Nanobody mutations against an SMI1/KNR4 family protein

The target is an SMI1/KNR4 family protein from Actinomycetes.

Target sequence: MGYELHVTRAAEYYESEEHPIALDEWLAYAERSPTLTQGGWIWWDEDRHPFYVFTCGDGSVVSLTWFEGAIEIKGHFDGDAYREFGGLAEDFQASLQGDDGERYTPSGALPPSH

Starting nanobody, numbered sequentially rather than by an antibody scheme: QVQLQESGGGLVQAGGSLRLSCAASGTDFSVRREGWYRQAPGKQREWVAGITPSGRRIYADFVKGRFTISRDNAKNTVFLQMNSLKPEDTAVYYCNRREYDGDYRYRPWGKGTQVTVSS

Computed backbone of the complex, before any changes:
Amino acid sequence: MGYELHVTRAAEYYESEEHPIALDEWLAYAERSPTLTQGGWIWWDEDRHPFYVFTCGDGSVVSLTWFEGAIEIKGHFDGDAYREFGGLAEDFQASLQGDDGERYTPSGALPPSH
Amino acid sequence: QVQLQESGGGLVQAGGSLRLSCAASGTDFSVRREGWYRQAPGKQREWVAGITPSGRRIYADFVKGRFTISRDNAKNTVFLQMNSLKPEDTAVYYCNRREYDGDYRYRPWGKGTQVTVSS
């Protein structure tokens, strides 16, 4: 519900501006994706930008929005969602991180800590 | 740890206005981003608006031109001015605030504030 995922090239997702995924890089990827659909628009001041959605197997919708060098992923996540986003992170040579510092593998699994 | 409290909701007729507040208390850190979300009955929670430390304001398309986000740093409070309200705006509104103190932060959602717009 309030837990979010981050696709980031930074060691920590809150440092994503220092190691960014470029916006145009993201847009090109999302437009070609067979699994992402434009969900609508978001306004940054007076500029309009698309955001994208992934529909889980249970019908839940997960939103993906580029912001400040990372892809922010919000919604209800099932196992298919985690696998999708692990692969997306790998395609960007990035990592999939959770809000609490979780590091998910490219398959979307959460490995044992330490 | 920061505690967030939403207020300012209520019952209003369509076309009316409300101003929501999100007051933060507790130990504070570098604020990275603050925002508003809403959840209507039977729907998933959806993002509404956000504000960055640099003052960039970010809006979902369905509220652009009607809602204005702002921040009063002296009061550690974020506001959402909601004008031209529609019945579709009926929801519980939640604020969220991302912070960094060298450790990761998950912040659970608060109770929110109910906004009800009658036709």

Every structure and change in binding described here is a computed prediction, not a measurement.

Step 1. In the starting nanobody, the first parent, CDR1's Arg33 rests against target Phe67 and forms a salt bridge with target Glu72. What happens with proline in place of Arg33?

Prediction: The mutation is predicted to destabilize the complex greatly, and no reliable binding pose emerges. Proline has neither arginine's reach nor its charge, and may also distort the loop.

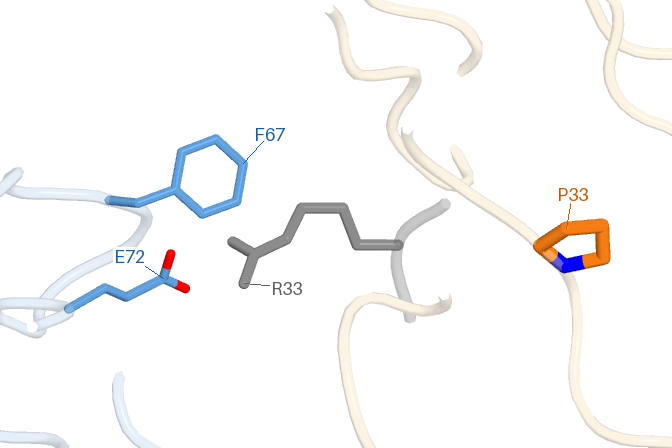
Proline in place of Arg33, overlaid on the parent's pose near target Phe67 and Glu72, with the old side chain gray, the new one orange and target residues blue. Throughout, dashed lines are the polar contacts of just the one model drawn; only those that persist from model to model count as bonds in the text.

Step 2. Arg98 in CDR3 forms salt bridges with target Glu4 and Asp99. What does tyrosine in place of Arg98 do?

Prediction: Binding is predicted to weaken sharply, with no dependable pose. A bulky, neutral ring probably suits these two carboxylates poorly.

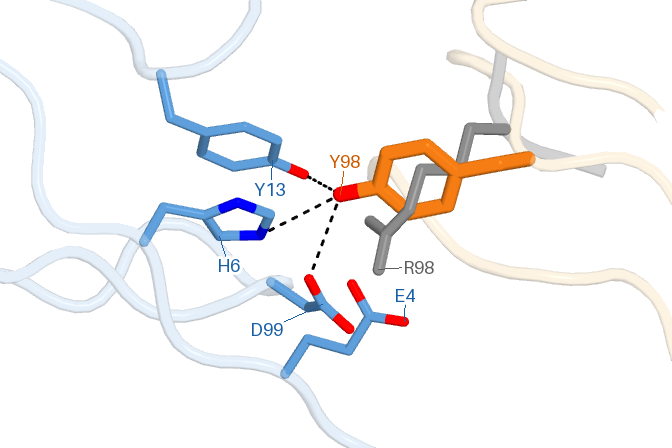
Tyrosine in place of Arg98, with target Glu4, His6, Tyr13 and Asp99.

Step 3. The backbone of CDR2's Arg57 hydrogen-bonds to target Asp45. How does glycine in place of Arg57 fare?

Prediction: It is expected to reduce affinity greatly, leaving the pose uncertain. Glycine can make the same backbone bonds, so the contacts alone do not explain this; added flexibility may unsettle the segment.

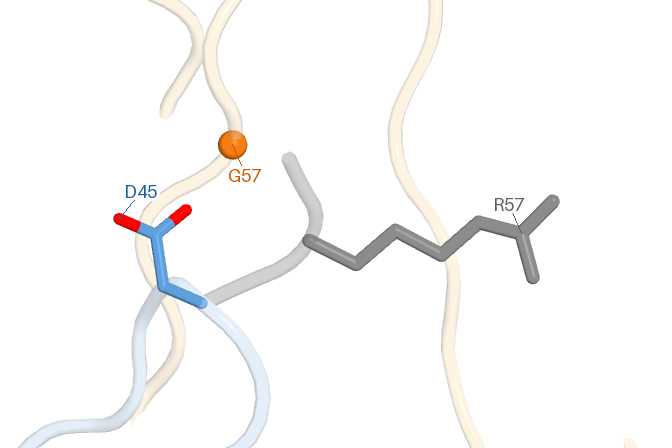
Glycine in place of Arg57, with target Asp45.

Step 4. In CDR3, Tyr100 lies against target Tyr14, while Tyr104 contacts target Tyr13, Tyr14, Asp100 and Gly101. What follows from phenylalanine in place of Tyr100 and histidine in place of Tyr104?

Prediction: Affinity is expected to stay about the same, and the parent is kept. Phe100 still meets target Tyr14. His104 lies against target Tyr13, Tyr14, Asp99 and Asp100 and hydrogen-bonds to the Gly101 backbone. Similar rings apparently do similar work here.

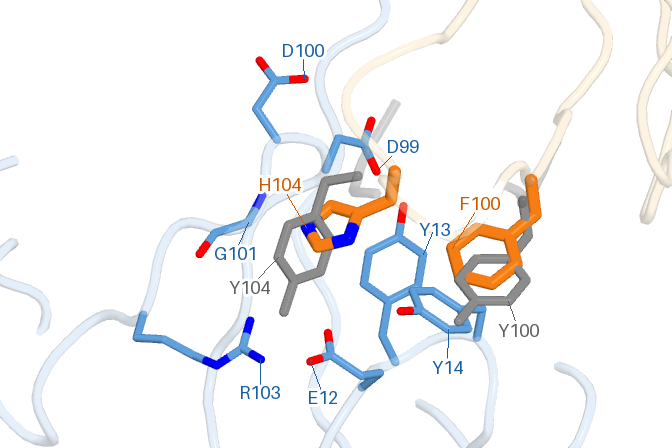
Phenylalanine in place of Tyr100 and histidine in place of Tyr104, with target residues including Tyr13, Tyr14, Asp100 and Gly101.

Step 5. Tyr59 in CDR2 pairs backbone to backbone with target Trp43, and Gly102 in CDR3 has no steady target contact. What about alanine in place of Tyr59 with leucine in place of Gly102?

Prediction: The pair is predicted to weaken binding, and the nanobody cannot be placed with confidence. Alanine may support the backbone pairing less well, or leucine may restrict CDR3; their effects cannot be separated.

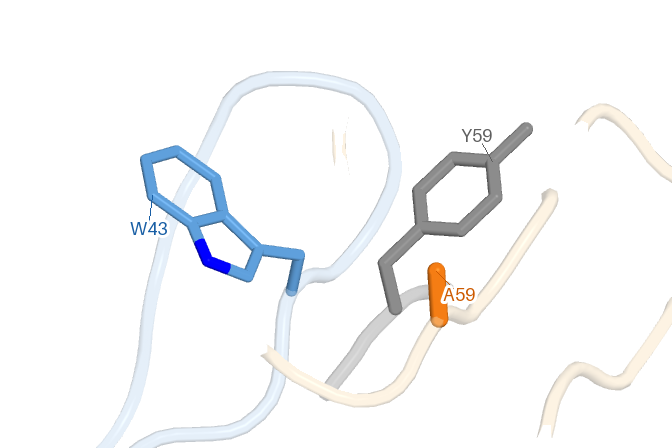
Alanine in place of Tyr59, with target Trp43.

Step 6. Ile58 in CDR2 sits against target Ile42, Trp44 and Phe67, and Tyr106 in CDR3 against target Tyr3. What results from glutamate in place of Ile58 and methionine in place of Tyr106?

Prediction: These mutations are predicted to destabilize the complex severely, with no trustworthy pose. Burying a charge among hydrophobic residues is probably costly, though losing the Tyr106 ring may contribute.

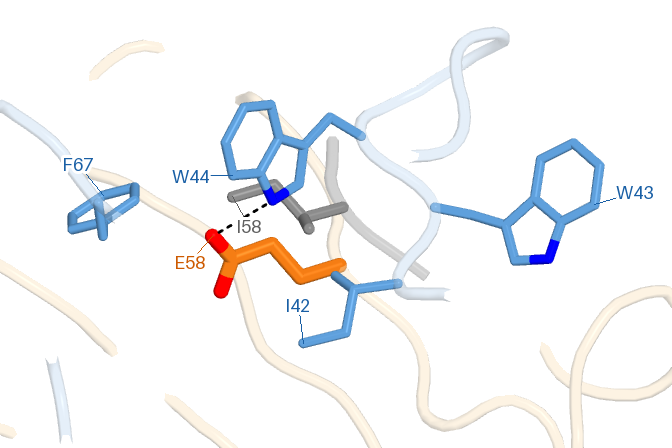
Glutamate in place of Ile58, with target Ile42, Trp43, Trp44 and Phe67.

Step 7. With those same parent contacts, what does lysine in place of Ile58 do, again alongside methionine in place of Tyr106?

Prediction: Binding is again predicted to weaken greatly, without a settled pose. The hydrophobic patch may reject either charge, but both variants carry Met106, so position 58 cannot take all the blame.

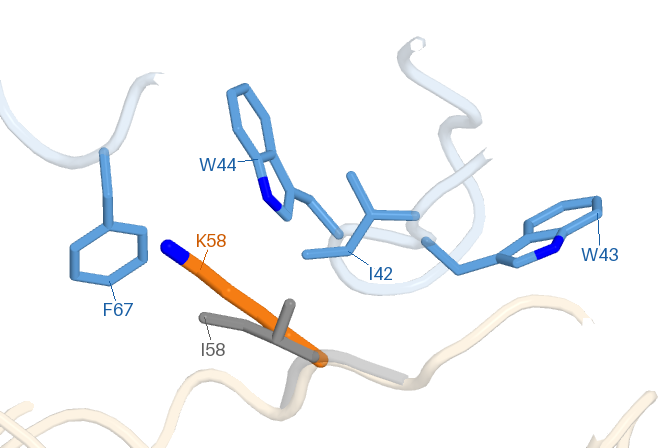
Lysine in place of Ile58, overlaid on the parent's pose by target Ile42, Trp43, Trp44 and Phe67.

Step 8. The nanobody's Arg33 touches target Phe67 and pairs with target Glu72. How does tyrosine in place of Arg33 compare?

Prediction: This mutation is expected to reduce affinity steeply and yields no reliable pose. A ring could in principle lie against Phe67, but like proline it cannot supply the salt bridge.

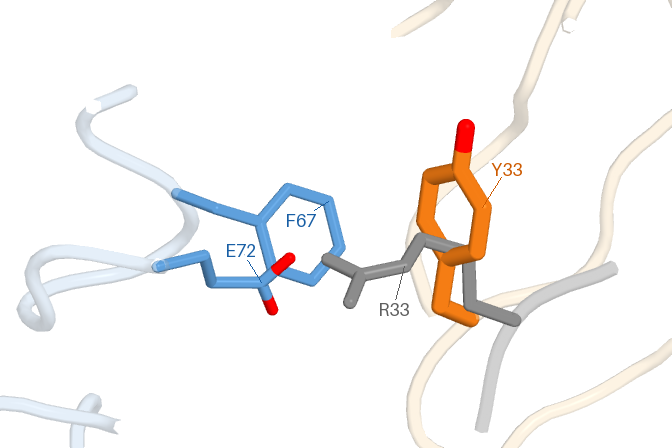
Tyrosine in place of Arg33, with target Phe67 and Glu72.

Step 9. The nanobody's Ile58 contacts target Ile42, Trp44 and Phe67, and its Tyr104 contacts target Tyr13, Tyr14, Asp100 and Gly101. What comes of glycine in place of Ile58 and serine in place of Tyr104?

Prediction: Together they are predicted to stabilize the complex greatly, and this variant becomes the parent. Gly58 only grazes target Trp43 and Trp44, and Ser104 only grazes target Asp100. However, the nanobody's Arg33 and Trp47 now rest against target Trp44, and its Arg56 against target Asp45. Removing bulk may let the surfaces settle closer, though neither mutation can be credited alone.

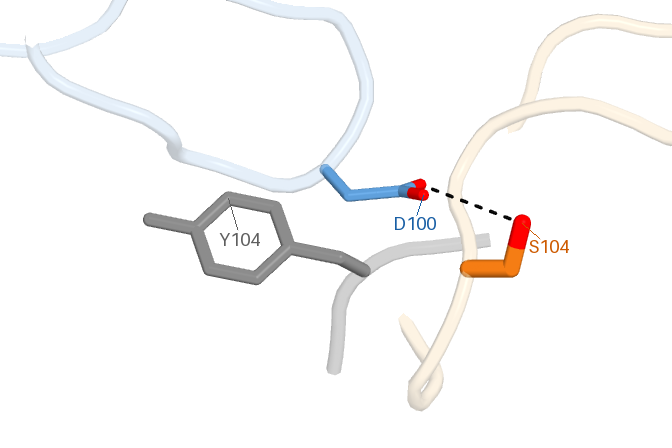
Serine in place of Tyr104, with the earlier nanobody overlaid on the new pose near target Asp100.

Step 10. The nanobody's Arg33 now lies against target Trp44 and Phe67 while pairing with target Glu72. What is the effect of methionine in place of Arg33?

Prediction: It is predicted to weaken binding. Met33 keeps both aromatic contacts but loses the salt bridge. With the proline and tyrosine results, this suggests the position needs charge as well as reach.

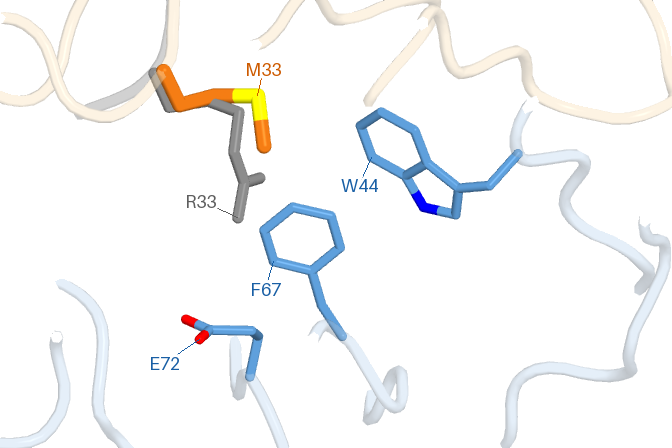
Methionine in place of Arg33, with target Trp44, Phe67 and Glu72.

Step 11. Arg56 in CDR2 leans on target Trp44 and Asp45 and forms salt bridges with Asp45 and Glu68. Tyr106 in CDR3 contacts target Tyr3, Asp99 and Asp100. What happens with serine in place of Arg56 and glutamate in place of Tyr106?

Prediction: The combination is expected to reduce affinity. Ser56 still touches target Trp44 and hydrogen-bonds to Asp45, but both salt bridges vanish. Glu106 holds no steady contact, and the nanobody's Arg33 ends up near the like-charged target Lys74. Both mutations make the nanobody more negative beside acidic residues, which probably hurts.

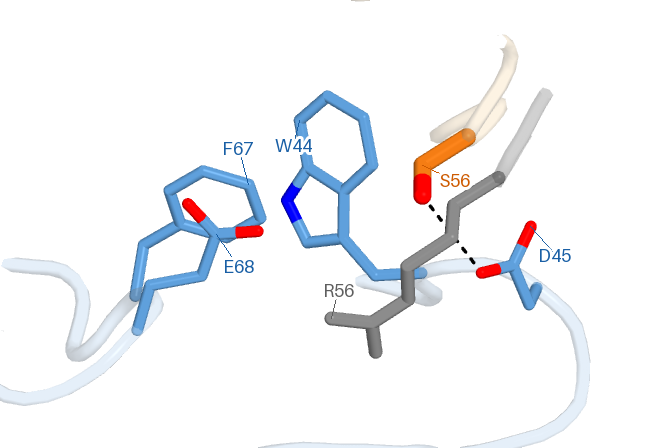
Serine in place of Arg56, with target Trp44, Asp45, Phe67 and Glu68.

Step 12. Glu99 in CDR3 only brushes target Tyr13. What does leucine in place of Glu99 change?

Prediction: Leucine is predicted to destabilize the complex. It makes no lasting target contact, and framework Trp109 loses its contact with target Met1. The effect may be indirect, through the shape of CDR3.

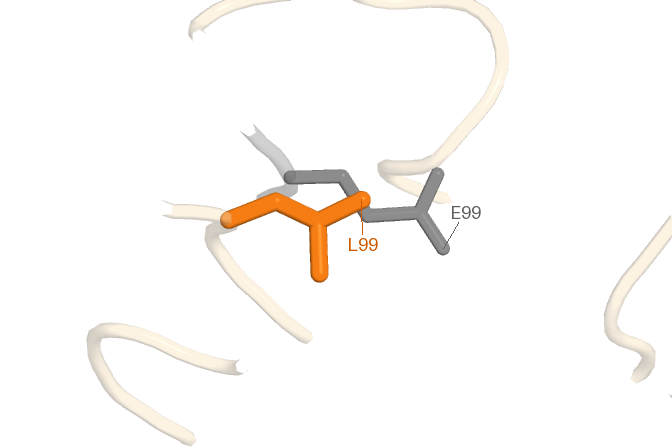
Leucine in place of Glu99, with no target residue close enough to draw.

Step 13. The nanobody's Arg56 lies on target Trp44 and pairs with Asp45 and Glu68, while CDR3's Arg105 lightly touches target Tyr13, Tyr14, Asp99, Asp100 and Gly101. What about tyrosine in place of Arg56 and glutamine in place of Arg105?

Prediction: Binding is predicted to weaken drastically, and the pose is unresolved. Each mutation removes a positive charge near target carboxylates, so either could be responsible.

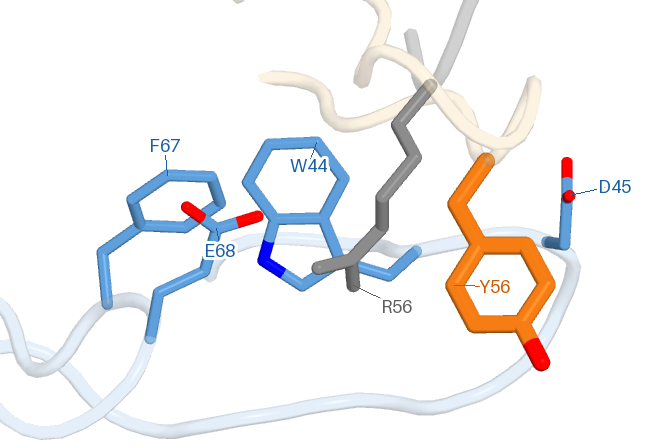
Tyrosine in place of Arg56, with target Trp44, Asp45, Phe67 and Glu68.

Step 14. In CDR2, Arg57 bonds through its backbone to target Asp45, and Gly58 skims target Trp43 and Trp44. What follows from phenylalanine in place of Arg57 and aspartate in place of Gly58?

Prediction: The two are expected to reduce affinity greatly, giving no credible pose. Aspartate may press a charge against the target's hydrophobic patch, and Arg57, replaced at a cost in step 3, may matter too.

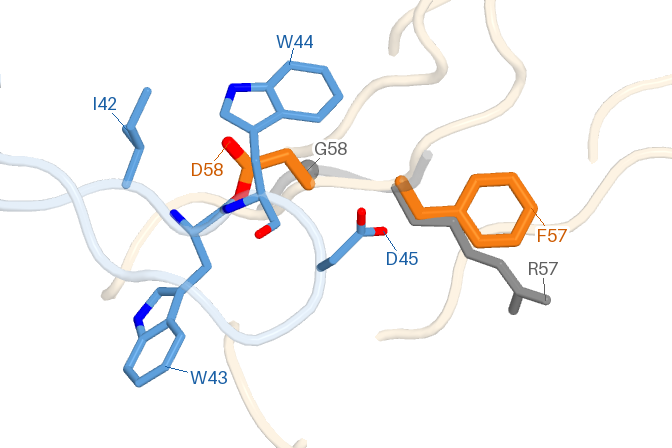
Phenylalanine in place of Arg57 and aspartate in place of Gly58, overlaid on the parent's pose by target Ile42, Trp43, Trp44 and Asp45.

Step 15. The nanobody's Tyr59 shares a backbone hydrogen bond with target Trp43. How does phenylalanine in place of Tyr59 fare?

Prediction: This mutation is predicted to weaken binding, although the backbone bond survives. The nanobody's Lys64 loses its salt bridge with target Glu46, its Arg98 loses a hydrogen bond to the target Gly2 backbone, and its Arg33 nears target Lys74. The tyrosine hydroxyl, also absent from the alanine variant, may help position the interface indirectly.

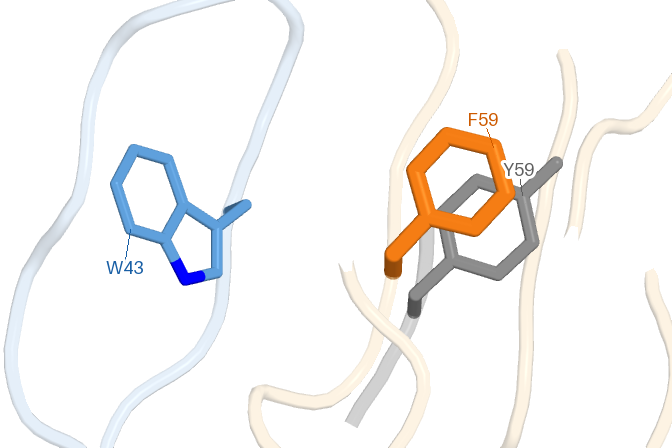
Phenylalanine in place of Tyr59, with target Trp43.

Step 16. The nanobody's Gly58 makes only glancing contact with target Trp43 and Trp44. What does alanine in place of Gly58 do?

Prediction: The added methyl group is predicted to destabilize the complex greatly, leaving no dependable pose. The parent's fit may need glycine's small size or backbone freedom. Yet the starting design held a pose with isoleucine here, so crowding alone is an incomplete explanation.

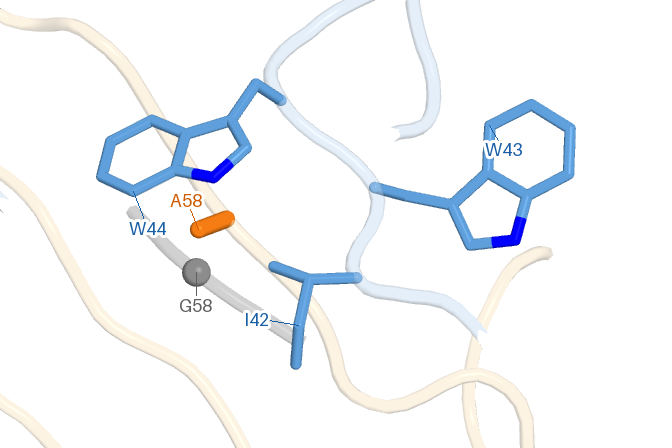
Alanine in place of Gly58, with target Ile42, Trp43 and Trp44.

Step 17. The nanobody's Arg98 hydrogen-bonds to the target Gly2 backbone, lies against target Glu4, and forms salt bridges with Glu4 and Asp99. What results from lysine in place of Arg98?

Prediction: Lysine is expected to enhance affinity greatly, and this variant becomes the parent. Lys98 keeps the Gly2 bond and the Asp99 salt bridge and nestles against all three residues, though the Glu4 salt bridge goes. The nanobody's Arg32 trades a salt bridge with target Glu72 for a hydrogen bond to target Tyr13, and its Trp47 meets target Lys74. Unlike tyrosine, lysine retains the charge, and its slimmer tip may fit better than arginine's.

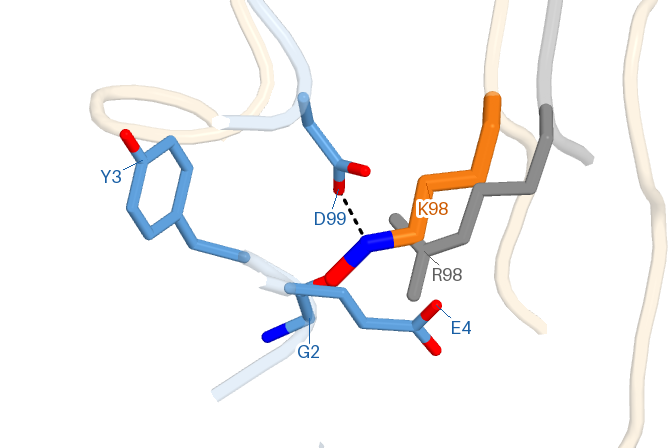
Lysine in place of Arg98, with target Gly2, Tyr3, Glu4 and Asp99.

Step 18. Gly102 in CDR3 just grazes target Asp100. What happens with lysine in place of Gly102?

Prediction: The mutation is predicted to weaken binding. Lys102 also only grazes Asp100, forming no salt bridge. The nanobody's Asp61 gains one with target Arg48, but its Trp47 loses contact with target Lys74 and its Arg56 no longer rests against target Glu68. As the leucine variant also hints, the loop may prefer glycine's flexibility.

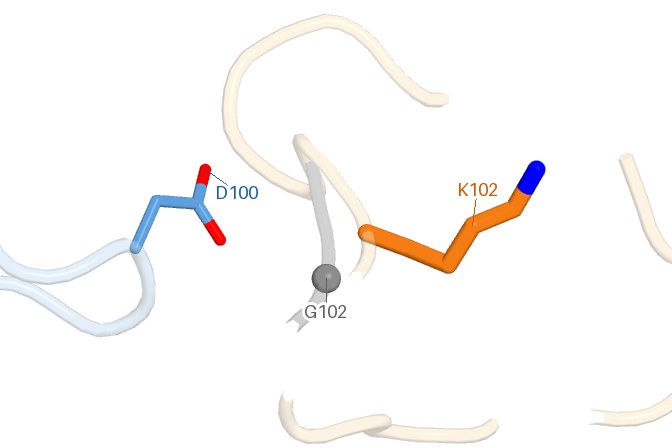
Lysine in place of Gly102, with target Asp100.

The best design is the one from step 17, carrying Gly58, Lys98 and Ser104. It is predicted to bind much more strongly than the starting nanobody, with a confidently modelled interface.

Final sequence: QVQLQESGGGLVQAGGSLRLSCAASGTDFSVRREGWYRQAPGKQREWVAGITPSGRRGYADFVKGRFTISRDNAKNTVFLQMNSLKPEDTAVYYCNRKEYDGDSRYRPWGKGTQVTVSS

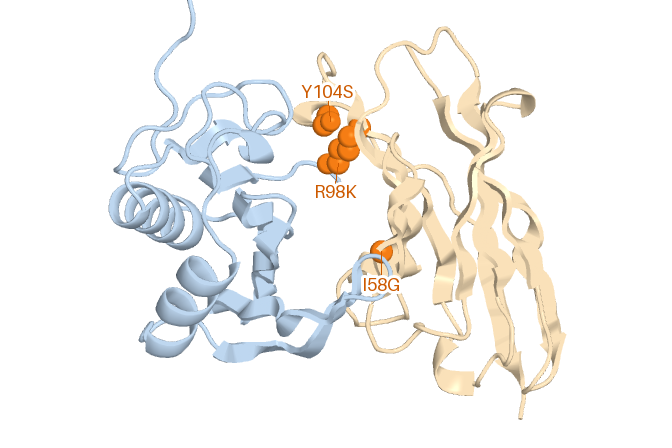
The final complex, with the target pale blue, the nanobody pale orange and the side chains that differ from the start as orange spheres.

What does this target want from a binder? The predictions favor backbone pairing from nanobody Arg57, Tyr59 and Asp61 to target Asp45, Trp43 and Trp41, with glycine at 58. Around this, the nanobody's Arg33, Trp47, Thr52 and Arg56 cover target Trp44, while its Tyr100 meets target Tyr14 and its Trp109 meets target Met1 and Gly2.

They also favor positive side chains facing the target's carboxylates: Arg33 at Glu72, Arg56 at Asp45 and Glu68, Lys64 at Glu46, and Lys98 at Asp99. Position 104 does not appear to need a ring, since serine hydrogen-bonds to target Asp100 in the final model.

The predictions argue against neutral residues at nanobody positions 33 and 98, and probably 56, against alanine or a charge at 58, and against replacing Arg57 or Tyr59. Glu99 and Gly102 also seem best retained, despite touching the target so little.